# A minibinder for peptide-methionine (S)-S-oxide reductase, round by round

The target was peptide-methionine (S)-S-oxide reductase from Alphaproteobacteria.

Target sequence: MFLEAWDALPLGTFHGEAAGRRYVVTRSVFAGGAAQKLVAEELGGTDYISANVYRLAAGARLKPCEMPEEKVVRFVRDLVPD

Starting minibinder: SSEKDEKGNYEMEFDIETESGDIDVIVVLLKKDNSYDYEIVYEISSSSYIVKGKISVSEEKLESEIYEIAKKIVNN

Folding the sequences together gives this model.
Amino acid sequence: MFLEAWDALPLGTFHGEAAGRRYVVTRSVFAGGAAQKLVAEELGGTDYISANVYRLAAGARLKPCEMPEEKVVRFVRDLVPD
Amino acid sequence: SSEKDEKGNYEMEFDIETESGDIDVIVVLLKKDNSYDYEIVYEISSSSYIVKGKISVSEEKLESEIYEIAKKIVNN
Repeated sequence: MFLEAWDALPLGTFHGEAAGRRYVVTRSVFAGGAAQKLVAEELGGTDYISANVYRLAAGARLKPCEMPEEKVVRFVRDLVPD
Repeated sequence: SSEKDEKGNYEMEFDIETESGDIDVIVVLLKKDNSYDYEIVYEISSSSYIVKGKISVSEEKLESEIYEIAKKIVNN
């Protein structure tokens, strides 16, 4: 469920809306696709989302960057790209 | 930190000092017959890296030996 929402987002930089706030979002791919990063910054505000997804032989891992996992999960599920 | 699952696999997390500051390194170890396959995962600046390998040491030495490998990787 979460990874499906994550994978549905555009690659590169795009704008979108989540919970009534607008963001500039960048989703980047590394290590042949096995490592991905999402950074989102609120337009006209201070909200910030940053997290990595790693697809390892042992399974997928969501690693937020100094924020709660549920914040990232909610953001990705709510995000609607323009 | 270090977590072991029911299959003998490990997930470890290290905070490793580099010239550019401290970075978080995650290591996932899959138990094999007499070894572990590892994936060492870290981020520097805006890029992420995964380094794969195999280690064959006693379980008692596993964490210390994998830490030294991770240290060499992120500092080179």

All structures here were computed, and every effect on binding was a prediction from the modelled interface rather than a measurement.

## Round 1: E43T

With E43T, predicted binding deteriorated versus the reference, meaning the best design so far, which at this point was the starting sequence. E43, on the binder's fourth strand, had rested against the target's K37, forming a salt bridge with it and a hydrogen bond with target N52. The threonine variant could not be placed on the target with confidence. Threonine is shorter and uncharged, so it probably could not stand in for glutamate with these partners. E43 stayed.

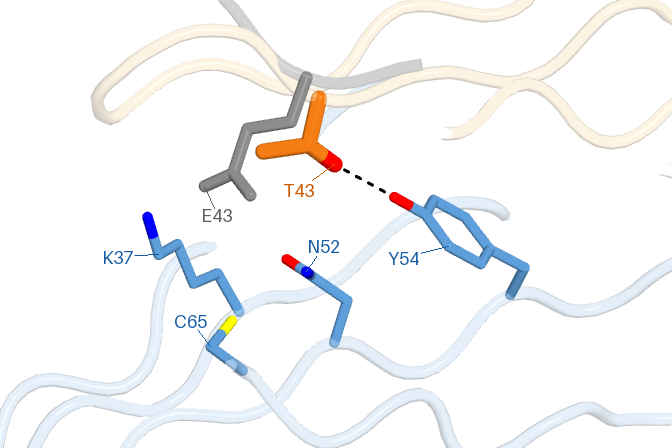
E43T near target K37, N52, Y54 and C65, with the old side chain in gray, the new one in orange and target residues in blue. The close-ups each come from a single predicted structure, whose polar contacts are dashed; the description keeps to bonds found in a majority of the models.

## Round 2: E11F

Within the binder, the E11F change decreased predicted affinity for the target. From the second strand, E11 had formed salt bridges with the target's R61 and K63. Phenylalanine offers these positive side chains no opposite charge, a likely reason for the drop, although the modelled complex was too uncertain to show what the ring did. The substitution was discarded.

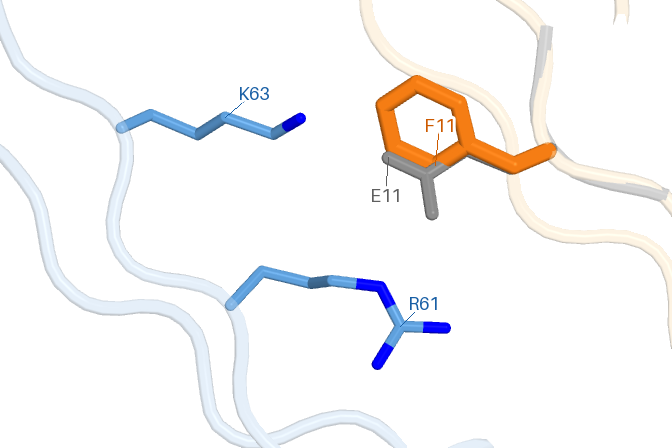
E11F beside target R61 and K63, with the variant laid onto the reference's pose.

## Round 3: E11P

Introducing E11P was predicted to lower binding sharply. Proline removed the charge that had paired with target R61 and K63, and no reliable bound arrangement emerged. It also lacks a backbone amide hydrogen and fits poorly within a strand, so distortion of the binder's sheet may have added to the cost. The reference kept E11.

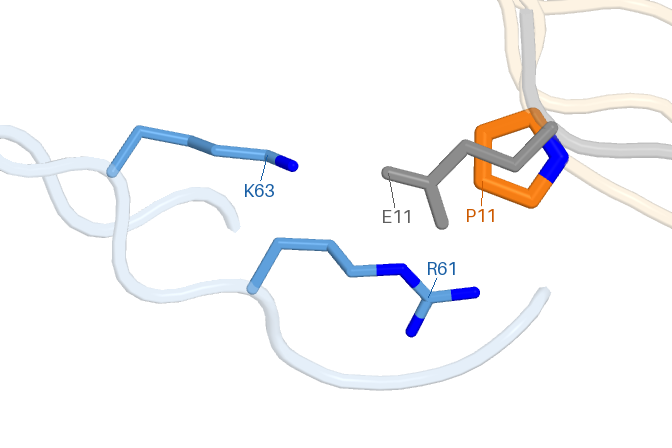
E11P superimposed on the reference's pose, with target R61 and K63.

## Round 4: L30V

L30V, when placed in the reference, left predicted binding about where it was. L30, on the third strand, had touched the target's loop residues A57 and A58, whereas the shorter valine reached only A58. Elsewhere, binder E43 and S48 lost their hydrogen bonds to target N52. The contacts alone did not explain why these losses cost so little. With no clear gain, L30 was retained.

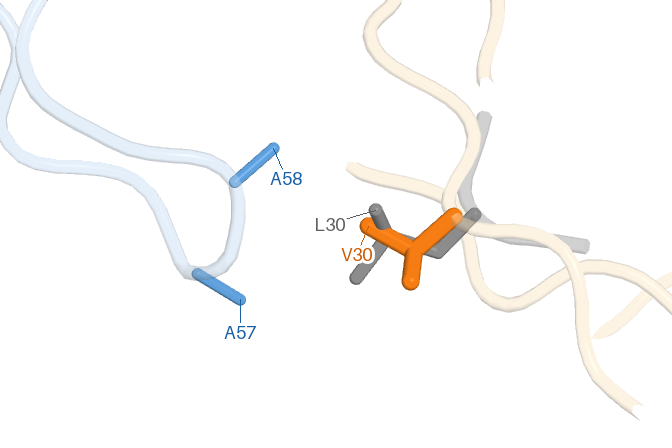
L30V next to target A57 and A58.

## Round 5: S48Q

For the S48Q variant, the computed verdict was an impaired binder. S48, on the fifth strand, had sat against target F30 and hydrogen-bonded to target N52. Glutamine can also form hydrogen bonds, but its longer side chain may have put a polar amide somewhere unsuitable. That remained an inference, since the variant had no dependable placement on the target. It was set aside.

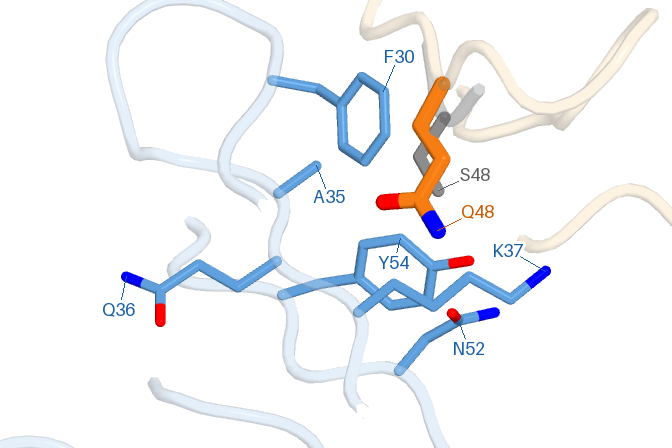
S48Q among target F30, A35, Q36, K37, N52 and Y54.

## Round 6: L30G

The predicted effect of L30G on binding, judged against the reference, was neutral. Glycine gave up leucine's packing against target A57 and A58 and made no lasting contact of its own. Together with the valine result, this suggested that binder position 30 contributed little, even though it touched the target. The reference was unchanged.

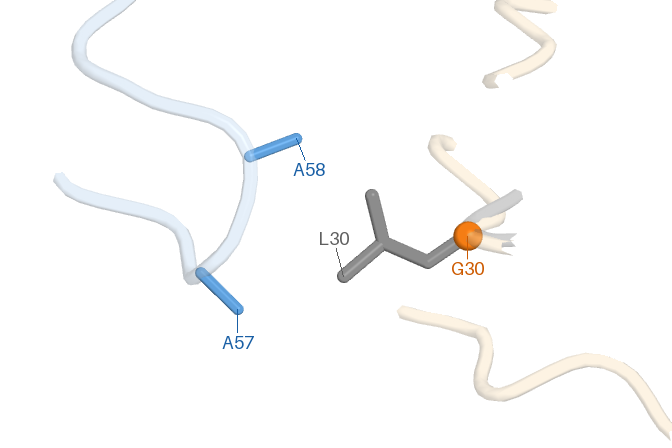
L30G alongside target A57 and A58.

## Round 7: E11Q

With E11Q, modelled binding fell below that of the reference. Glutamine keeps roughly the size and shape of glutamate but cannot form its salt bridges to target R61 and K63, and the variant's position on the target became uncertain. Because so little else about the side chain changed, this pointed to the negative charge itself as the useful feature. E11 again stayed.

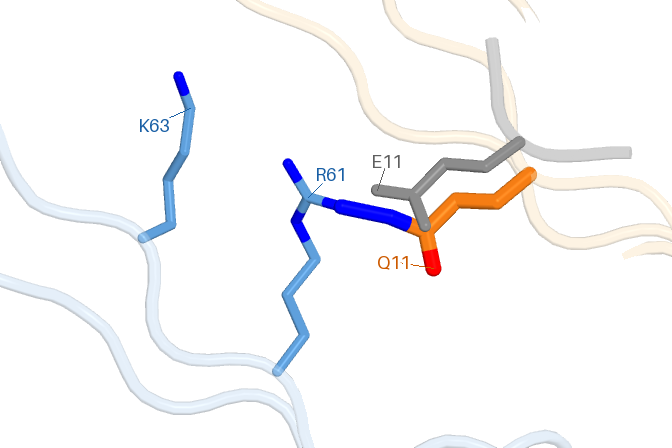
E11Q with target R61 and K63.

## Round 8: S47Y+S48W

The paired change S47Y+S48W greatly decreased the binder's predicted affinity. Both fifth-strand serines had contacted target F30, and S48 had also hydrogen-bonded to target N52. With aromatic rings in their place, no trustworthy complex was obtained. Crowding was a plausible cause, but the loss could not be assigned to either substitution alone, and neither was kept.

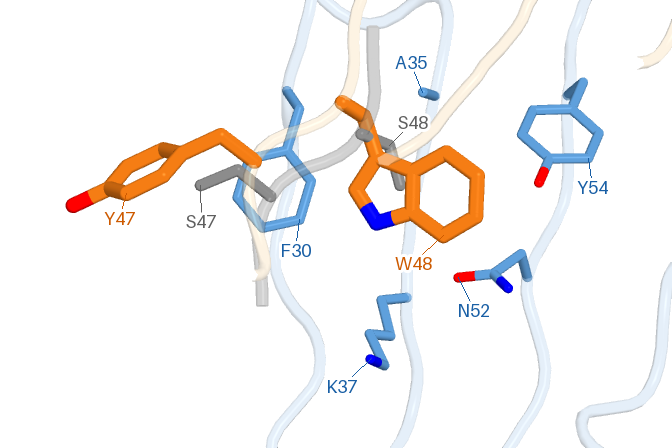
S47Y+S48W near target F30, A35, K37, N52 and Y54.

## Round 9: S48T+I50V

Introducing S48T+I50V lowered predicted binding to the target. In the reference, S48 met target F30 and N52, while I50, further along the fifth strand, nestled among target A31, A34, A35 and L56. The variant's contacts were too uncertain to read. Valine may have filled that nonpolar patch less well, or threonine may have suited its site poorly, but the effects could not be separated. Both substitutions were dropped.

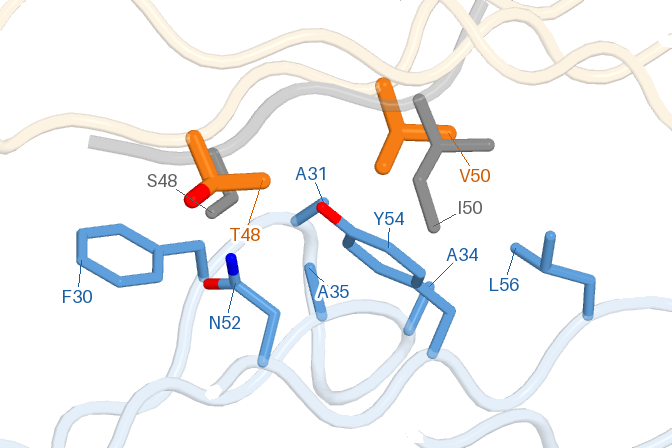
S48T+I50V with target F30, A31, A34, A35, N52, Y54 and L56.

## Round 10: S45D+I50W

Placed in the reference, S45D+I50W caused a large unfavorable shift in predicted binding. S45, in a binder loop, had only grazed target K37, while I50 had occupied the patch formed by target A31, A34, A35 and L56. The variant found no convincing position. Tryptophan may have been too bulky for a surface so close to the target's backbone, though the new aspartate could also have played a part. The pair was not carried forward.

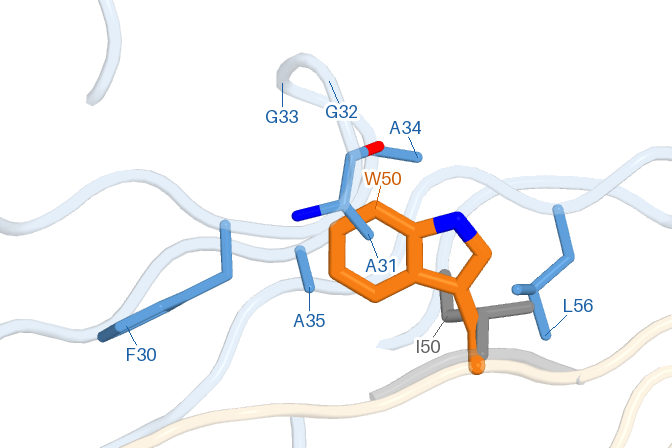
I50W, with the variant laid onto the reference's pose, near target F30, A31, G32, G33, A34, A35 and L56.

## Round 11: V28I

The verdict on V28I was a binder predicted to be weaker. V28, on the third strand, had lain against target L56 and A58. Isoleucine is only a carbon larger, yet the complex could no longer be modelled with confidence. The site may have had little room to spare, though no reliable new contacts were available to confirm this. V28 remained.

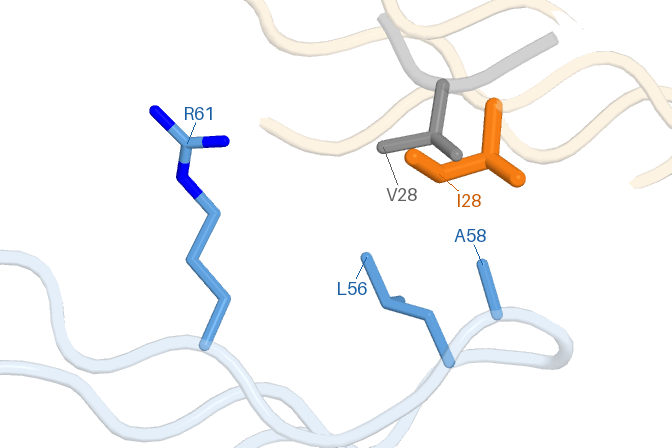
V28I beside target L56, A58 and R61.

## Round 12: S47I+S48V

Judged against the reference, the effect of S47I+S48V was an improvement in predicted binding. I47 leaned on target F30, as the serine had. V48 gave up the hydrogen bond to target N52 but kept the contact with F30 and added target A35 and Y54.

Covering this largely nonpolar surface with branched hydrocarbon side chains was probably worth more than the lost hydrogen bond. Since the substitutions arrived together, neither could take the credit alone. Both were carried into the new reference.

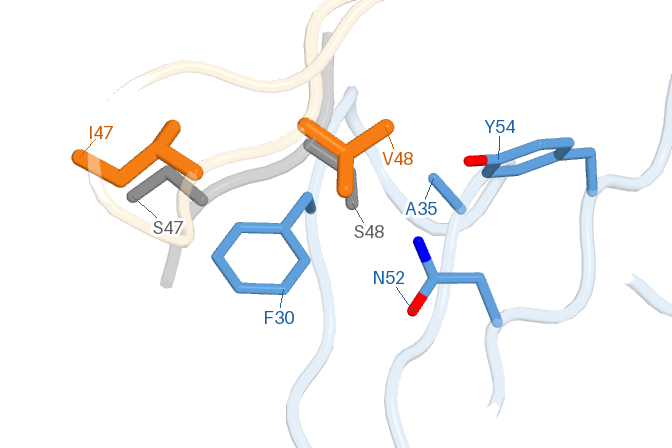
S47I+S48V against target F30, A35, N52 and Y54.

## Round 13: V48Y

With V48Y, predicted binding deteriorated steeply versus the new reference. Tyrosine kept valine's contacts with target F30, A35 and Y54, and it both touched and hydrogen-bonded to target N52. Binder I26, V28 and E39 also picked up contacts with target Y54, A58 and A57, respectively.

However, binder E43 lost its own hydrogen bond to N52, and binder I47 and I50 came away from target F30 and A31, respectively. The rigid ring may have made room for itself at its neighbors' expense, although this mix of gains and losses did not fully explain so large a drop. V48 stayed.

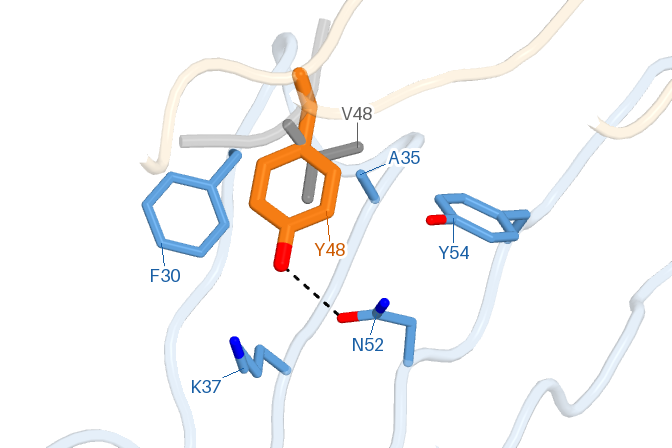
V48Y among target F30, A35, K37, N52 and Y54.

## Round 14: N76Q

The N76Q change did not appreciably alter the binder's predicted affinity. This was the last residue of the chain, in a loop, and neither asparagine nor glutamine made a consistent contact with the target. A conservative swap outside the interface presumably had little to act on, and it was not adopted.

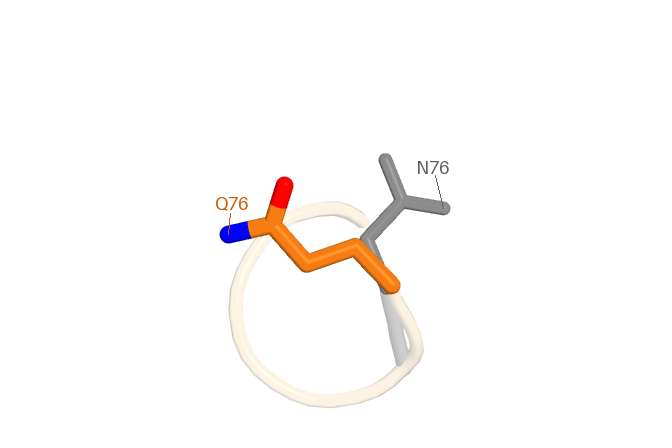
N76Q, with no target residue close enough to be drawn.

## Round 15: I26G

Introducing I26G was predicted to lower binding. I26, on the third strand, had pressed against target K63, whose long hydrocarbon stem can pack with nonpolar side chains. With glycine, the binder settled into a different pose, in which position 26 merely brushed target N52 and Y54. Losing the side chain may have removed a support for the original arrangement, and glycine may also have loosened the strand. The reference kept I26.

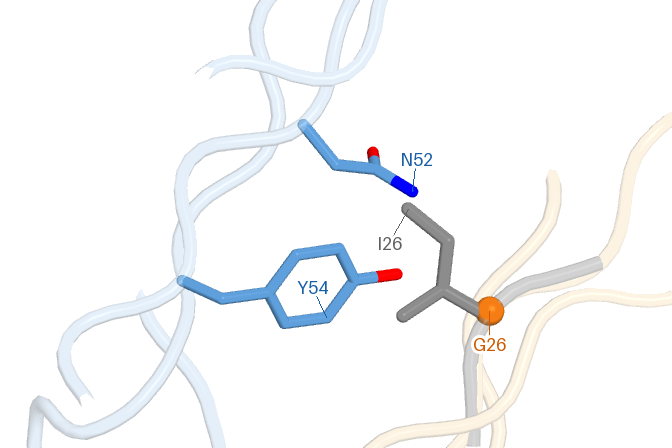
I26G near target N52 and Y54, with the old binder laid onto the new pose.

## Round 16: V41A

V41A, when placed in the reference, left modelled binding essentially as it was. On the fourth strand, V41 had contacted target Y54 and L56, and alanine retained only Y54. The charged contacts also rearranged: binder E11 lost its salt bridge to target K63 and gained packing against target R61, while binder E13 and D24 each paired with K63. These new interactions may have offset the lost ones. V41 was retained.

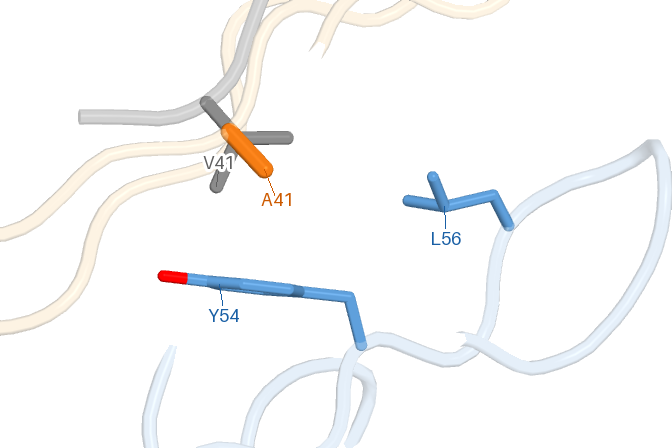
V41A next to target Y54 and L56.

## Round 17: I26L

For the I26L variant, the computed verdict was a much improved binder. Leucine preserved the contact with target K63 and also reached target Y54, while binder E13 gained a salt bridge to K63.

Leucine and isoleucine are the same size, but leucine branches further from the backbone, so the gain probably came from shape. Together with the glycine result, this suggested that the position needed nonpolar bulk in a particular place. L26 joined I47 and V48 in the reference.

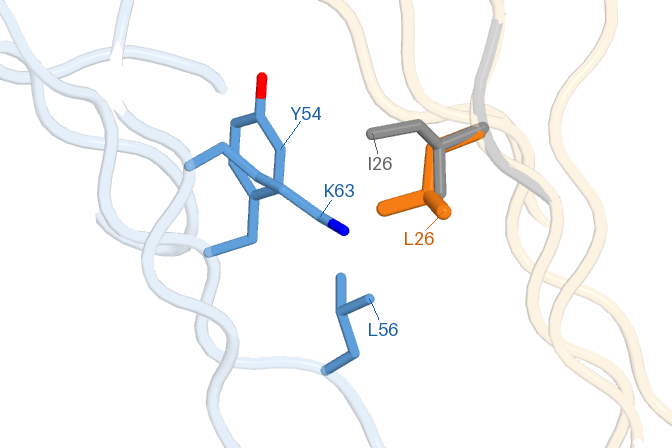
I26L with target Y54, L56 and K63.

## Round 18: S2I

The effect of S2I on predicted binding, relative to the reference, was neutral. Position 2 lay on the binder's first strand and had no persistent contact with the target as either serine or isoleucine. The added hydrophobic group apparently had no target surface to cover, and S2 stayed.

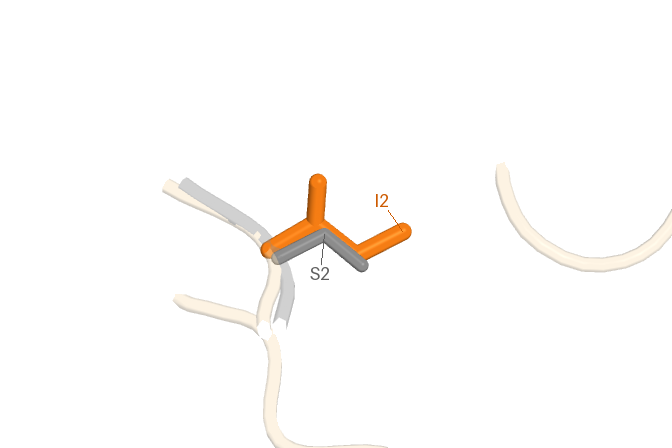
S2I, with no target residue near enough to appear.

## Round 19: V48L

With V48L, predicted binding improved over the reference. Leucine held on to target F30, A35 and Y54 and extended to target Q36, K37 and N52. Binder V28, E39 and I50 gained contacts with target A58, A57 and A35, respectively, although binder L26 lost touch with target Y54.

Leucine seemed to fill the site more completely than valine, without glutamine's polar amide or tyrosine's large, rigid ring. The substitution was kept.

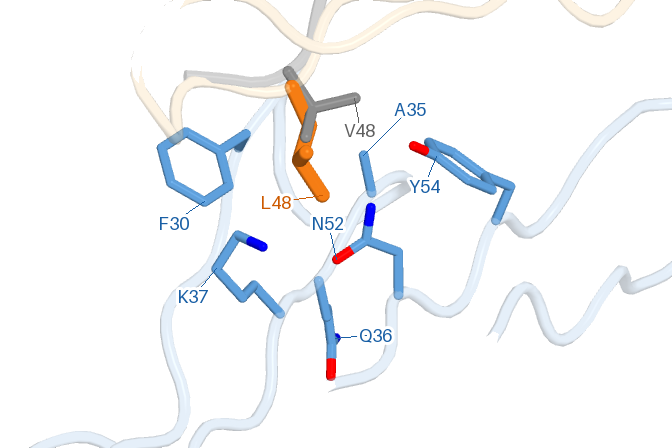
V48L among target F30, A35, Q36, K37, N52 and Y54.

## The final design: I26L+S47I+S48L

The best design overall differed from the start by I26L+S47I+S48L. It was predicted to bind far better than the starting sequence, and its interface was modelled with confidence.

Final sequence: SSEKDEKGNYEMEFDIETESGDIDVLVVLLKKDNSYDYEIVYEISSILYIVKGKISVSEEKLESEIYEIAKKIVNN

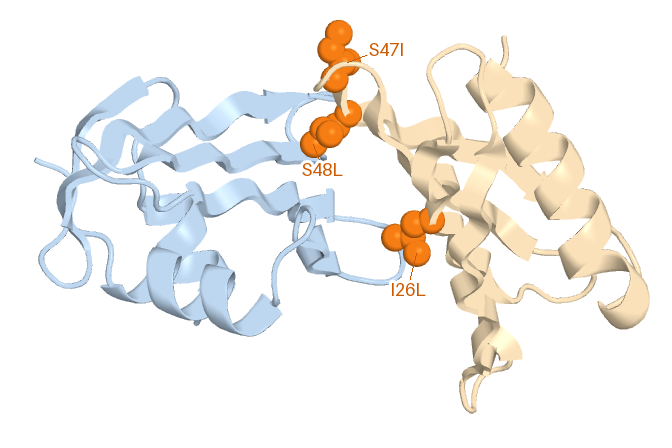
The whole final complex, with the target in pale blue, the binder in pale orange and the side chains changed by I26L+S47I+S48L as orange spheres.

## What this target wants from a binder

The predictions favored a sheet of aliphatic side chains accompanied by well-placed negative charges. In the final model, binder E11 paired with target R61 and K63, and binder E43 paired with target K37 while hydrogen-bonding to target N52. Every uncharged replacement tried at these positions weakened predicted binding. Binder E39 added a hydrogen bond to the backbone of target A57, but it was never varied, so its importance remained untested.

On the nonpolar face, the predictions favored leucine at binder position 26, against target K63, and leucine at position 48, in the site lined by target F30, A35 and Y54. Isoleucine served at position 47, on target F30, and at position 50, on the alanine-rich patch beside target L56, though neither position was changed in isolation. At binder position 28, facing target L56 and A58, valine was preferred to isoleucine. Binder positions 30 and 41 were more forgiving and tolerated smaller side chains.

The predictions argued against removing the charge at binder position 11 or 43, putting proline at 11 or glycine at 26, and placing glutamine or tyrosine at 48. Every variant that brought a large aromatic ring onto the fifth strand, alone or with another substitution, fared far worse. On that strand, the modelled interface favored medium-sized, branched hydrocarbon side chains.